Scientist: The target is RNA polymerase subunit sigma-70 from Alistipes, or one domain of it: MTTIPAEAFERFVARHRRIIGKVCYLYATDSADFDDLRQEVLIALWRGFGSFEGRSAASTWVYRVSLNACISYCRRSRRHRTAQPLAEALAIADDDPALRERMSELAALLARLDPMEKALMALWLDELSYDEIAAVTGLQRNTVASRLHRIRLKLRREADR

The starting minibinder is: MSEEEEKKAVKEIRKLLKSDDPQDQAKGIRKAVKSDLEELADEYMPKFSPPNILLIIIYFALQYGAADDEEERRKYKRVLRELFELLRRRRRRR

Predicted starting complex, target first:
């Protein structure tokens, strides 16, 4: 008989790998950092997997755990504020110097957002409602709305430069 | 896909691409890529505002990183190239 918990966890991770990947790419400074972040997320998901069942929507829980793990990692490594996130996106441009330059500029822009601002932006871009974002982040809905407003103004100014 | 399914997809994608909401615009592009209707996205992308283009670039950078299909990654890379070029043309100081 197969071990149900381990196989069930592996299938669960595979089902939600897009969420896990997006969150890790958002905070990672390079490929090695991405692997470390992903391992932190998987450890956190595994620790909560048994008690998670039936308590909340799976994707909401995966977002919450993934973001918390990555934000905690970033707090431990304060030097991350100068790092270039989106390590895999930079690899996109290896054969195209112009695209590489643009992706590097994007990474520098994202590095100016604090970890919660990155989370709010990513969740909003994934079409979560303000109420869903509040549930994921633990912020009040009004706080989500006001912070997203300020983030969008910041990004609008960058686009106009 | 059948002709009826394609007509339905085109109608839905066009509705999303006509929106002023960057979330709808990004969704419209993603659906166009997945349905092999990239020309439809190409028709509308030049009409997007620069702030929306920047947000959509961020979206597709994350989608590329999370993609598990090499063809999907290749298509998102093309989309990123187009969006950056559009932003560059519209935001350069003159």
């Amino acid at each position: 008989m197969t071990t149900i918990p381990a196989e069930a966890f592996e299938r669960f991770v595979a089902r939600h790998r897009r969420i896990i990947g997006k969150v890790c790419y958002l905070y990672a400074t390079d490929s090695a950092d991405f692997d470390d972040l992903r391992q932190e997320v998987l450890i956190a998901l595994w620790r909560g997997f048994g008690s998670f069942e039936g308590r909340s929507a799976a994707s909401t829980w995966v977002y919450r755990v993934s973001l918390n793990a990555c934000i905690s990692y970033c707090r431990r490594s304060r030097r991350h504020r100068t790092a270039q996130p989106l390590a895999e996106a930079l690899a996109i441009a290896d054969d195209d110097p112009a695209l590489r330059e643009r992706m590097s500029e994007l990474a520098a822009l994202l590095a100016r957002l604090d970890p919660m601002e990155k989370a709010l932006m990513a969740l909003w871009l994934d079409e979560l409602s303000y109420d869903e974002i509040a549930a994921v982040t633990g912020l009040q809905r009004n706080t989500v709305a006001s912070r997203l407003h300020r983030i969008r103004l910041k990004l609008r100014r960058e686009a106009d430069r | 896909m059948s002709e009826e399914e394609e007509k339905k997809a085109v109608k839905e994608i066009r509705k999303l691409l006509k929106s002023d909401d960057p979330q709808d615009q990004a969704k419209g592009i993603r659906k166009a890529v997945k349905s092999d209707l990239e020309e439809l996205a190409d028709e509308y992308m030049p009409k997007f505002s620069p702030p929306n283009i920047l947000l959509i670039i961020i979206y597709f950078a994350l989608q590329y990183g999370a993609a598990d299909d090499e063809e999907e990654r290749r298509k998102y890379k093309r989309v990123l190239r187009e969006l950056f070029e559009l932003l560059r043309r519209r935001r350069r100081r003159r």

All structures and binding effects here are computed, not measured.

Is L54P+K77R in the binder likely to gain or lose affinity?

Colleague: Likely to lose a lot. L54, in binder helix 4, rests against target L109, L155, E158 and A159; proline keeps only L155 and A159 and may distort the helix. In helix 5, R77 loses the lysine's contacts, including a salt bridge to target D95. Either replacement could be responsible, and the starting design remains the parent.

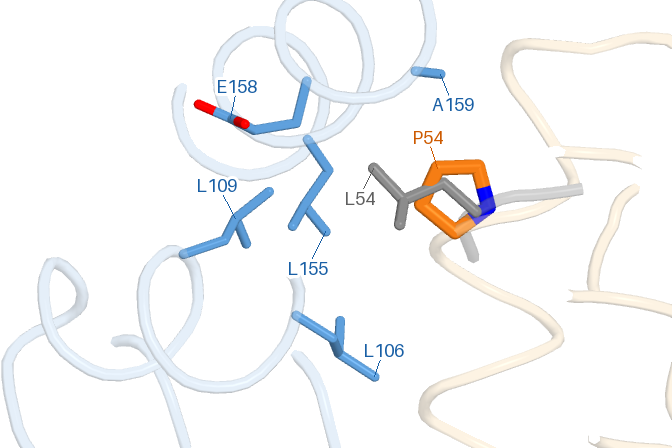
L54P near target L109, L155, E158 and A159, with the old side chain gray, the new one orange and target residues blue. Only one of the repeated predictions is pictured each time, with dashes for its possible hydrogen bonds; only those that persist from model to model count as bonds in the text.

Scientist: Could K27F cost the binder some grip?

Colleague: No, the predicted grip holds. Phenylalanine only grazes target E127, so the lysine's salt bridge to it from helix 2 seems dispensable. The parent stays.

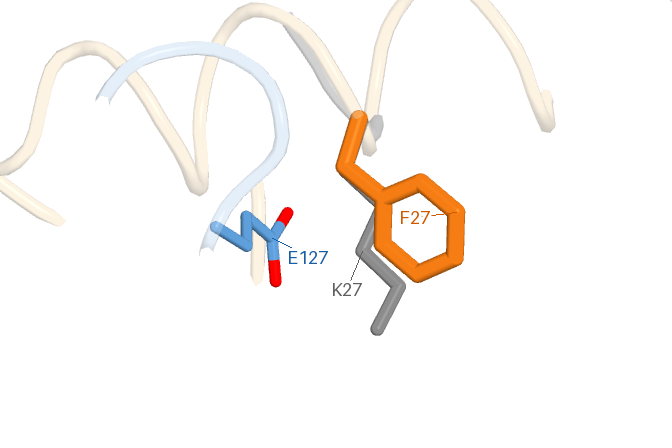
K27F beside target E127.

Scientist: Does K77E+R88E reduce affinity?

Colleague: No, it raises predicted affinity and becomes the parent. In helix 5, R88 sits near the like charge of target R102, whereas E88 forms a salt bridge with it. E77 gives up target I92 and D95 but keeps L99. Relieved repulsion is a plausible cause, though this step cannot separate the replacements.

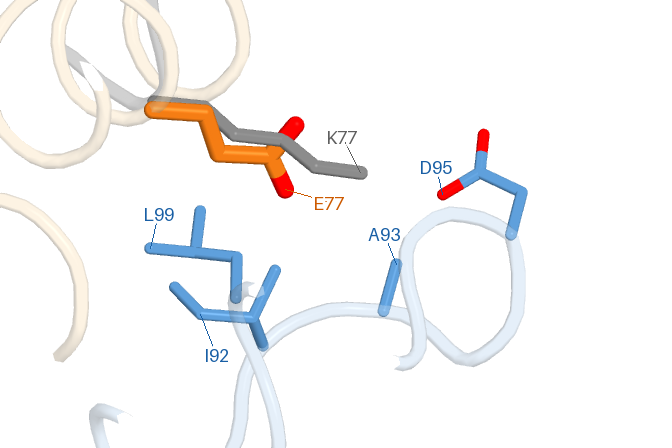
K77E near target I92, D95 and L99.

Scientist: Which way is G65A likely to move affinity?

Colleague: Probably neither way. The glycine's backbone hydrogen bond to target Y25 gives way to alanine packing against that residue, perhaps an even trade. It is not kept.

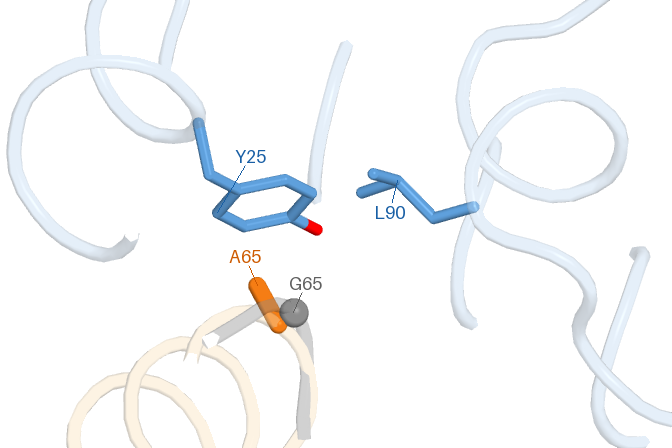
G65A beside target Y25 and L90.

Scientist: Could P22A loosen the grip?

Colleague: No, the modelled grip is much as before. Alanine loses the proline's contact with target W124, which apparently matters little. The parent is unchanged.

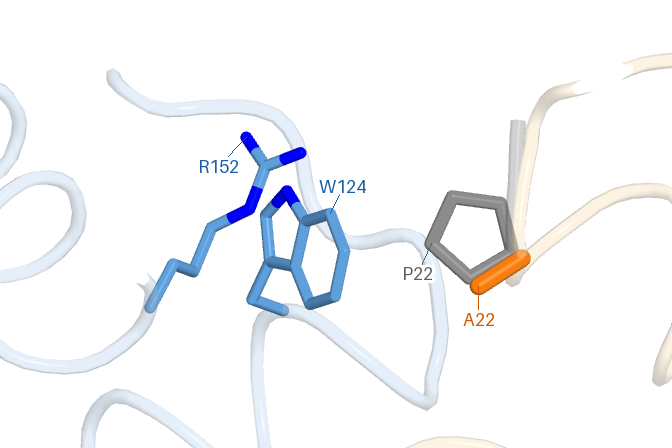
P22A near target W124 and R152.

Scientist: Does L62V lower affinity?

Colleague: Yes, predicted affinity falls sharply, so leucine stays. From helix 4 it lies against target K22 and L26; valine keeps K22 but touches L125 instead of L26. The shorter, beta-branched side chain probably cannot fill the same space, and it suits a helix less well.

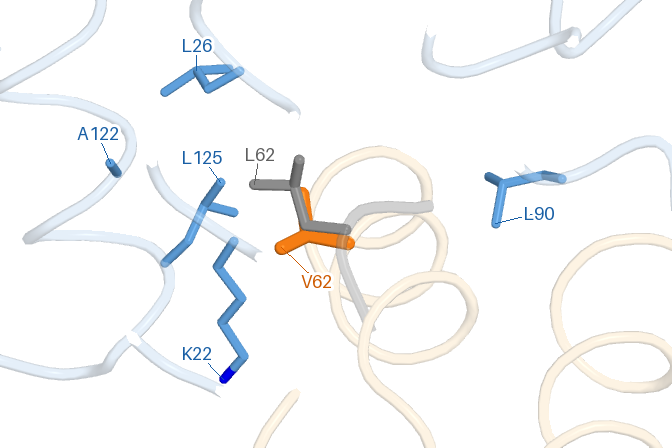
L62V among target K22, L26 and L125.

Scientist: Would you expect a gain or a loss from A26I?

Colleague: A predicted gain, making this the new parent. Alanine in helix 2 has no stable contact with the target, while isoleucine just reaches target L125. Binder R30 also pairs with target E127, and binder P51 meets target A159. Extra hydrophobic bulk may seat the helices better, but so light a touch does not fully explain the gain.

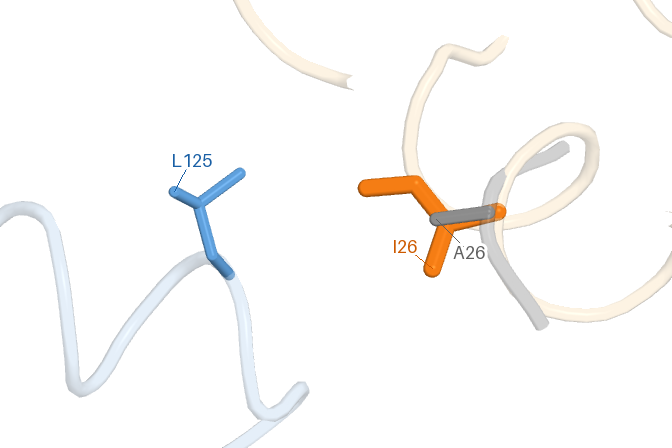
A26I beside target L125.

Scientist: Could Q63E weaken the hold?

Colleague: No, the computed hold barely changes, and the parent stays. A hydrogen bond to target K22 becomes salt bridges to target R18 and K22, but the new charge also approaches target D126. Attraction and repulsion may cancel.

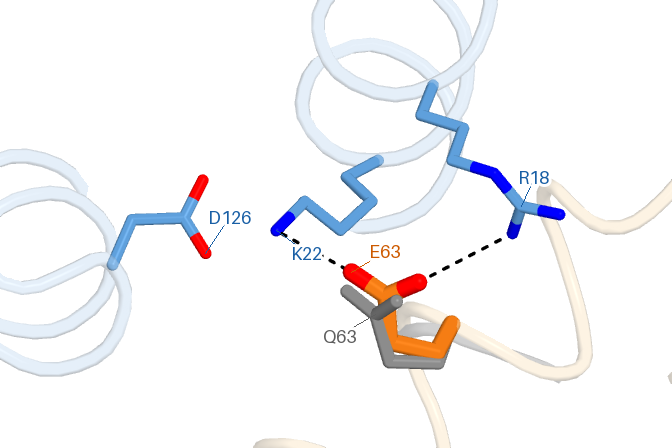
Q63E near target R18, K22 and D126.

Scientist: Does Q23Y+D68W reduce affinity?

Colleague: Yes, the prediction is weaker, and both are dropped. Y23 keeps the glutamine's hydrogen bond to the backbone of target W124 and adds contacts there and with E127. W68, in a loop, still touches target R17 but cannot form the aspartate's salt bridge. Binder L55 also leaves target L125. Those losses may outweigh the additions.

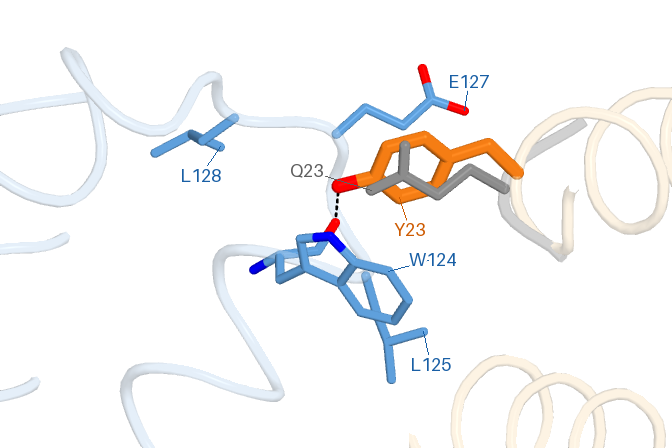
Q23Y beside target W124 and E127.

Scientist: How is P51R+G65A likely to affect affinity?

Colleague: It likely lowers it, so the parent stands. P51 in helix 4 rests on target R156 and A159; arginine loses A159 and brings positive charge near target R152. A65 again meets target Y25. Since G65A alone is neutral on an earlier parent, P51R is the likelier cause.

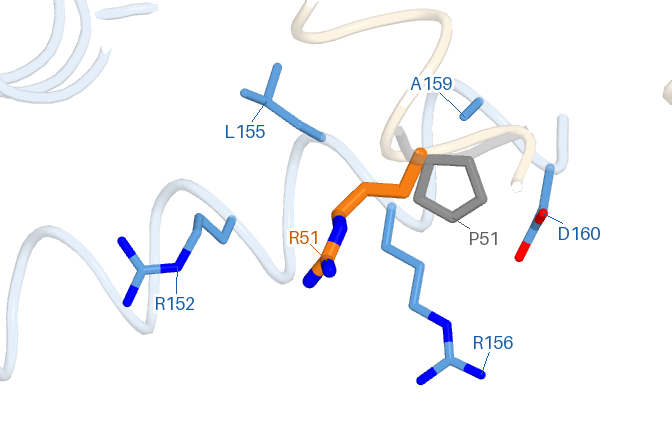
P51R near target R152, R156 and A159.

Scientist: Could L62R+L80Y cost some grip?

Colleague: Yes, the predicted grip loosens greatly, and neither is kept. R62 gains a salt bridge to target D126 but loses L26, while position 80 in helix 5 trades target M103 for R102. Both give up hydrophobic partners. The blame cannot be divided, though losing L26 echoes L62V.

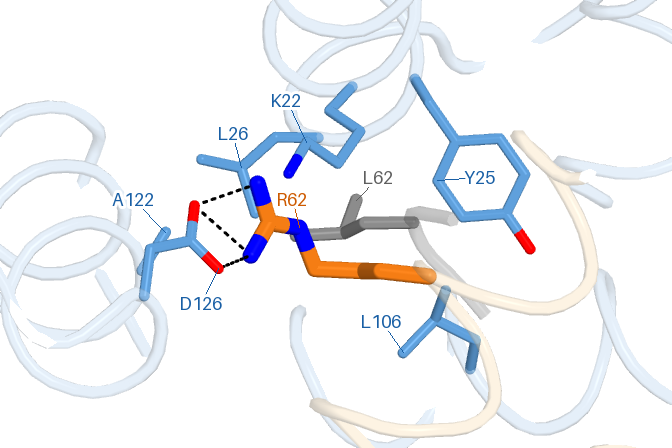
L62R among target K22, Y25, L26 and D126.

Scientist: Does R93E lower affinity?

Colleague: No, predicted affinity stays level. Neither residue engages the target steadily from this end of helix 5, although neighboring R94 loses a hydrogen bond to the backbone of target D160. The parent stays.

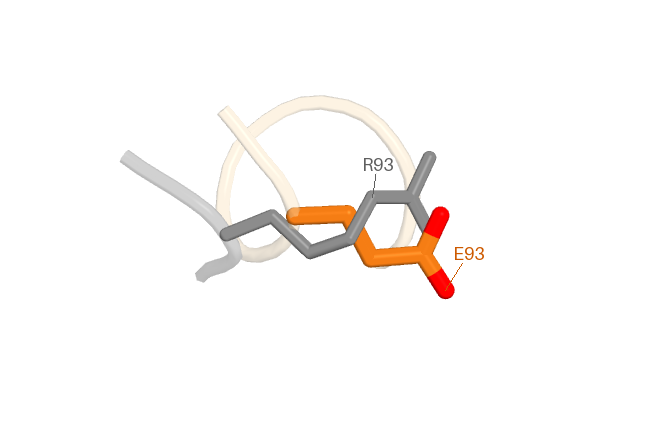
R93E, with no target residue close enough to be drawn.

Scientist: On the current parent, is P22A likely to help or hurt?

Colleague: Likely neither, so proline remains. It only brushes target W124 and R152 from helix 2, leaving alanine little to lose.

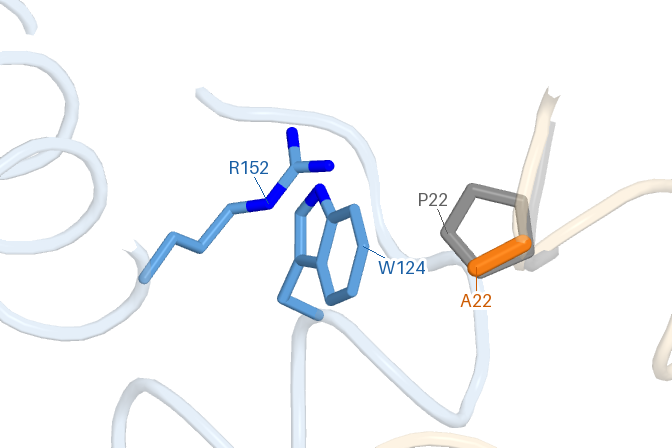
P22A shown with target W124 and R152.

Scientist: Could R30K loosen the grip?

Colleague: No, the modelled grip holds even though lysine loses the salt bridge to target E127. That bridge is therefore unlikely to explain the gain from A26I. The parent keeps arginine.

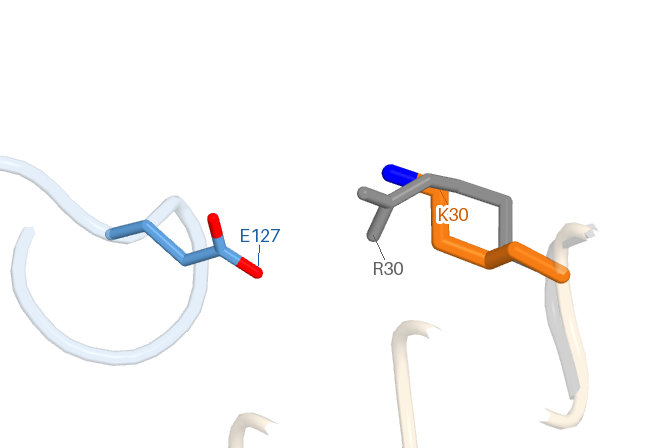
R30K near target E127.

Scientist: Does L54I reduce affinity?

Colleague: Yes, it reduces predicted affinity and is dropped. Isoleucine keeps target A159 but loses L109, L155 and E158, and binder I58 also slips off target L155. The two side chains are equally large and similarly hydrophobic, so leucine's shape appears to be what fits.

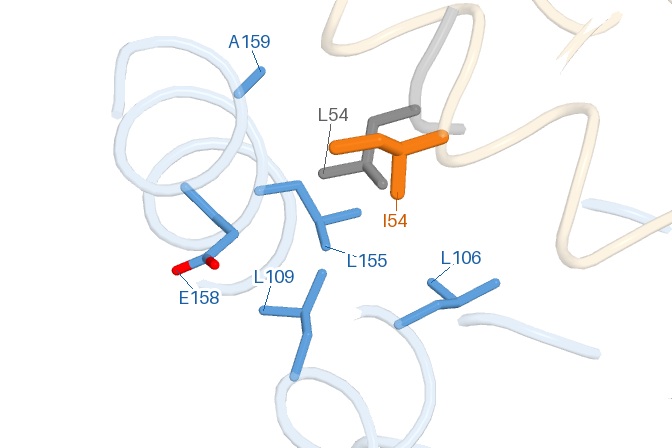
L54I among target L109, L155, E158 and A159.

Scientist: Is I57M+Y64V likely to gain or lose affinity?

Colleague: Likely to lose it, so the parent stays. In helix 4, methionine preserves the isoleucine's contact with target L106, while valine loses the tyrosine's light touches on target Y25, L90, A93 and M103. These may add up, but methionine's flexibility could also carry a cost.

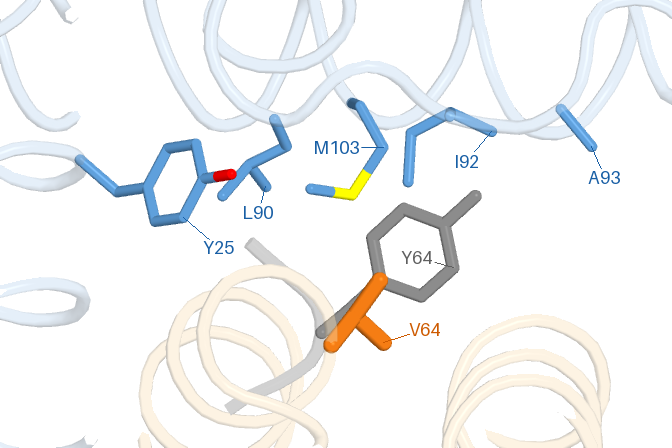
Y64V near target Y25, L90, A93 and M103.

Scientist: Could Q63Y+G65S weaken the hold?

Colleague: Yes, the computed hold weakens, and both are left out. Y63 loses the hydrogen bond to target K22, merely skimming it and R18. S65 presses against target Y25 and L90, while binder A66 leaves target K22. Lost bonding or crowding could be responsible.

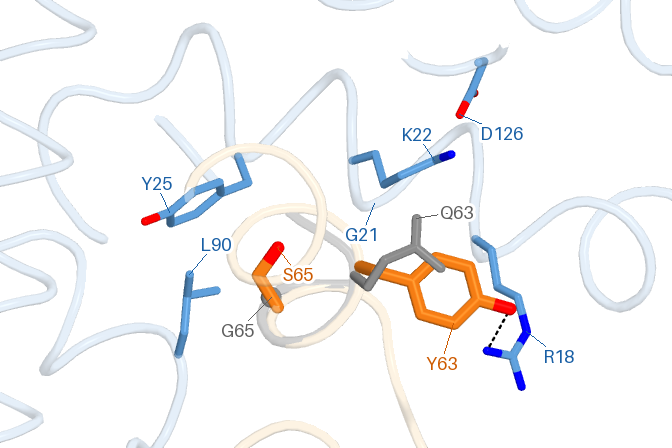
Q63Y+G65S near target R18, K22, Y25 and L90.

Scientist: Does R81A lower affinity?

Colleague: No, predicted affinity is about the same, and the parent stays. Alanine loses the salt bridge to target D96 and hardly reaches L99. Binder E77 also no longer sits near the like charge of D96, which may compensate.

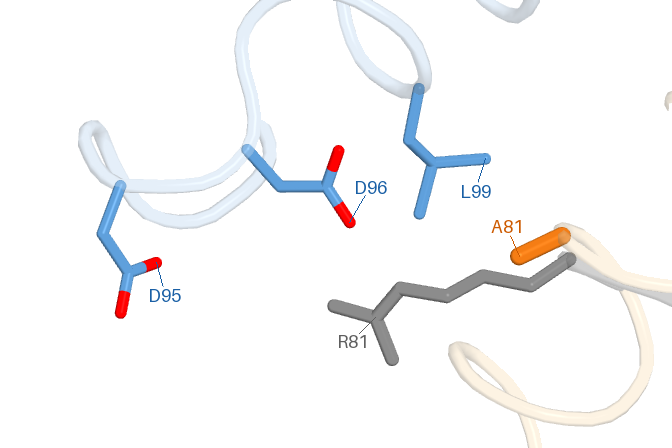
R81A near target D95, D96 and L99.

Scientist: Which design is best overall?

Colleague: The one carrying A26I+K77E+R88E, predicted to bind far better than the start, with a confidently modelled interface: MSEEEEKKAVKEIRKLLKSDDPQDQIKGIRKAVKSDLEELADEYMPKFSPPNILLIIIYFALQYGAADDEEERRKYERVLRELFELLERRRRRR

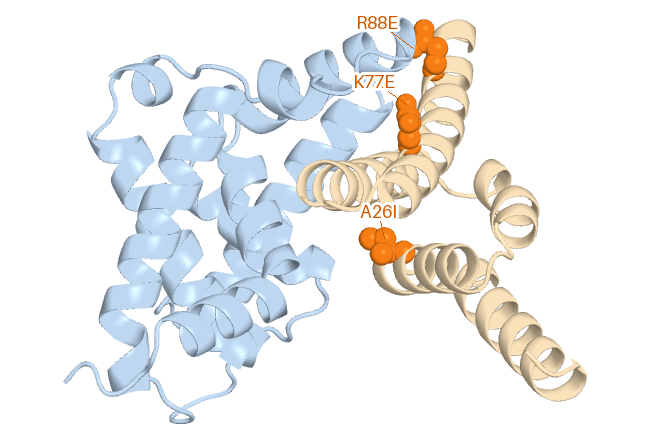
The final complex, with the target pale blue, the binder pale orange and side chains that differ from the start as orange spheres.

Scientist: What does this target want from a binder?

Colleague: The predictions favor a closely fitted hydrophobic face on helix 4. The clearest preferences are leucine at 54, against target L109 and L155, and leucine at 62, against target K22 and L26. Binder L55, I58 and Y59 cover target L125, while L80 and F84 meet target M103, though none of these is changed alone. Isoleucine is favored over alanine at 26.

Around that core, the predictions favor glutamates at 77 and 88 as a pair, although the bridge from E88 to target R102 is not evident in the final model. Evidence from paired replacements suggests keeping P51, Y64 and the polar contacts of Q23, Q63 and D68. Positions 22, 27, 30, 81 and 93 tolerate the replacements tried.

The predictions argue against beta-branched residues at 54 or 62, and probably against positive charge facing target R102 or R152. Here, a salt bridge seems a poor substitute for a well-fitted leucine.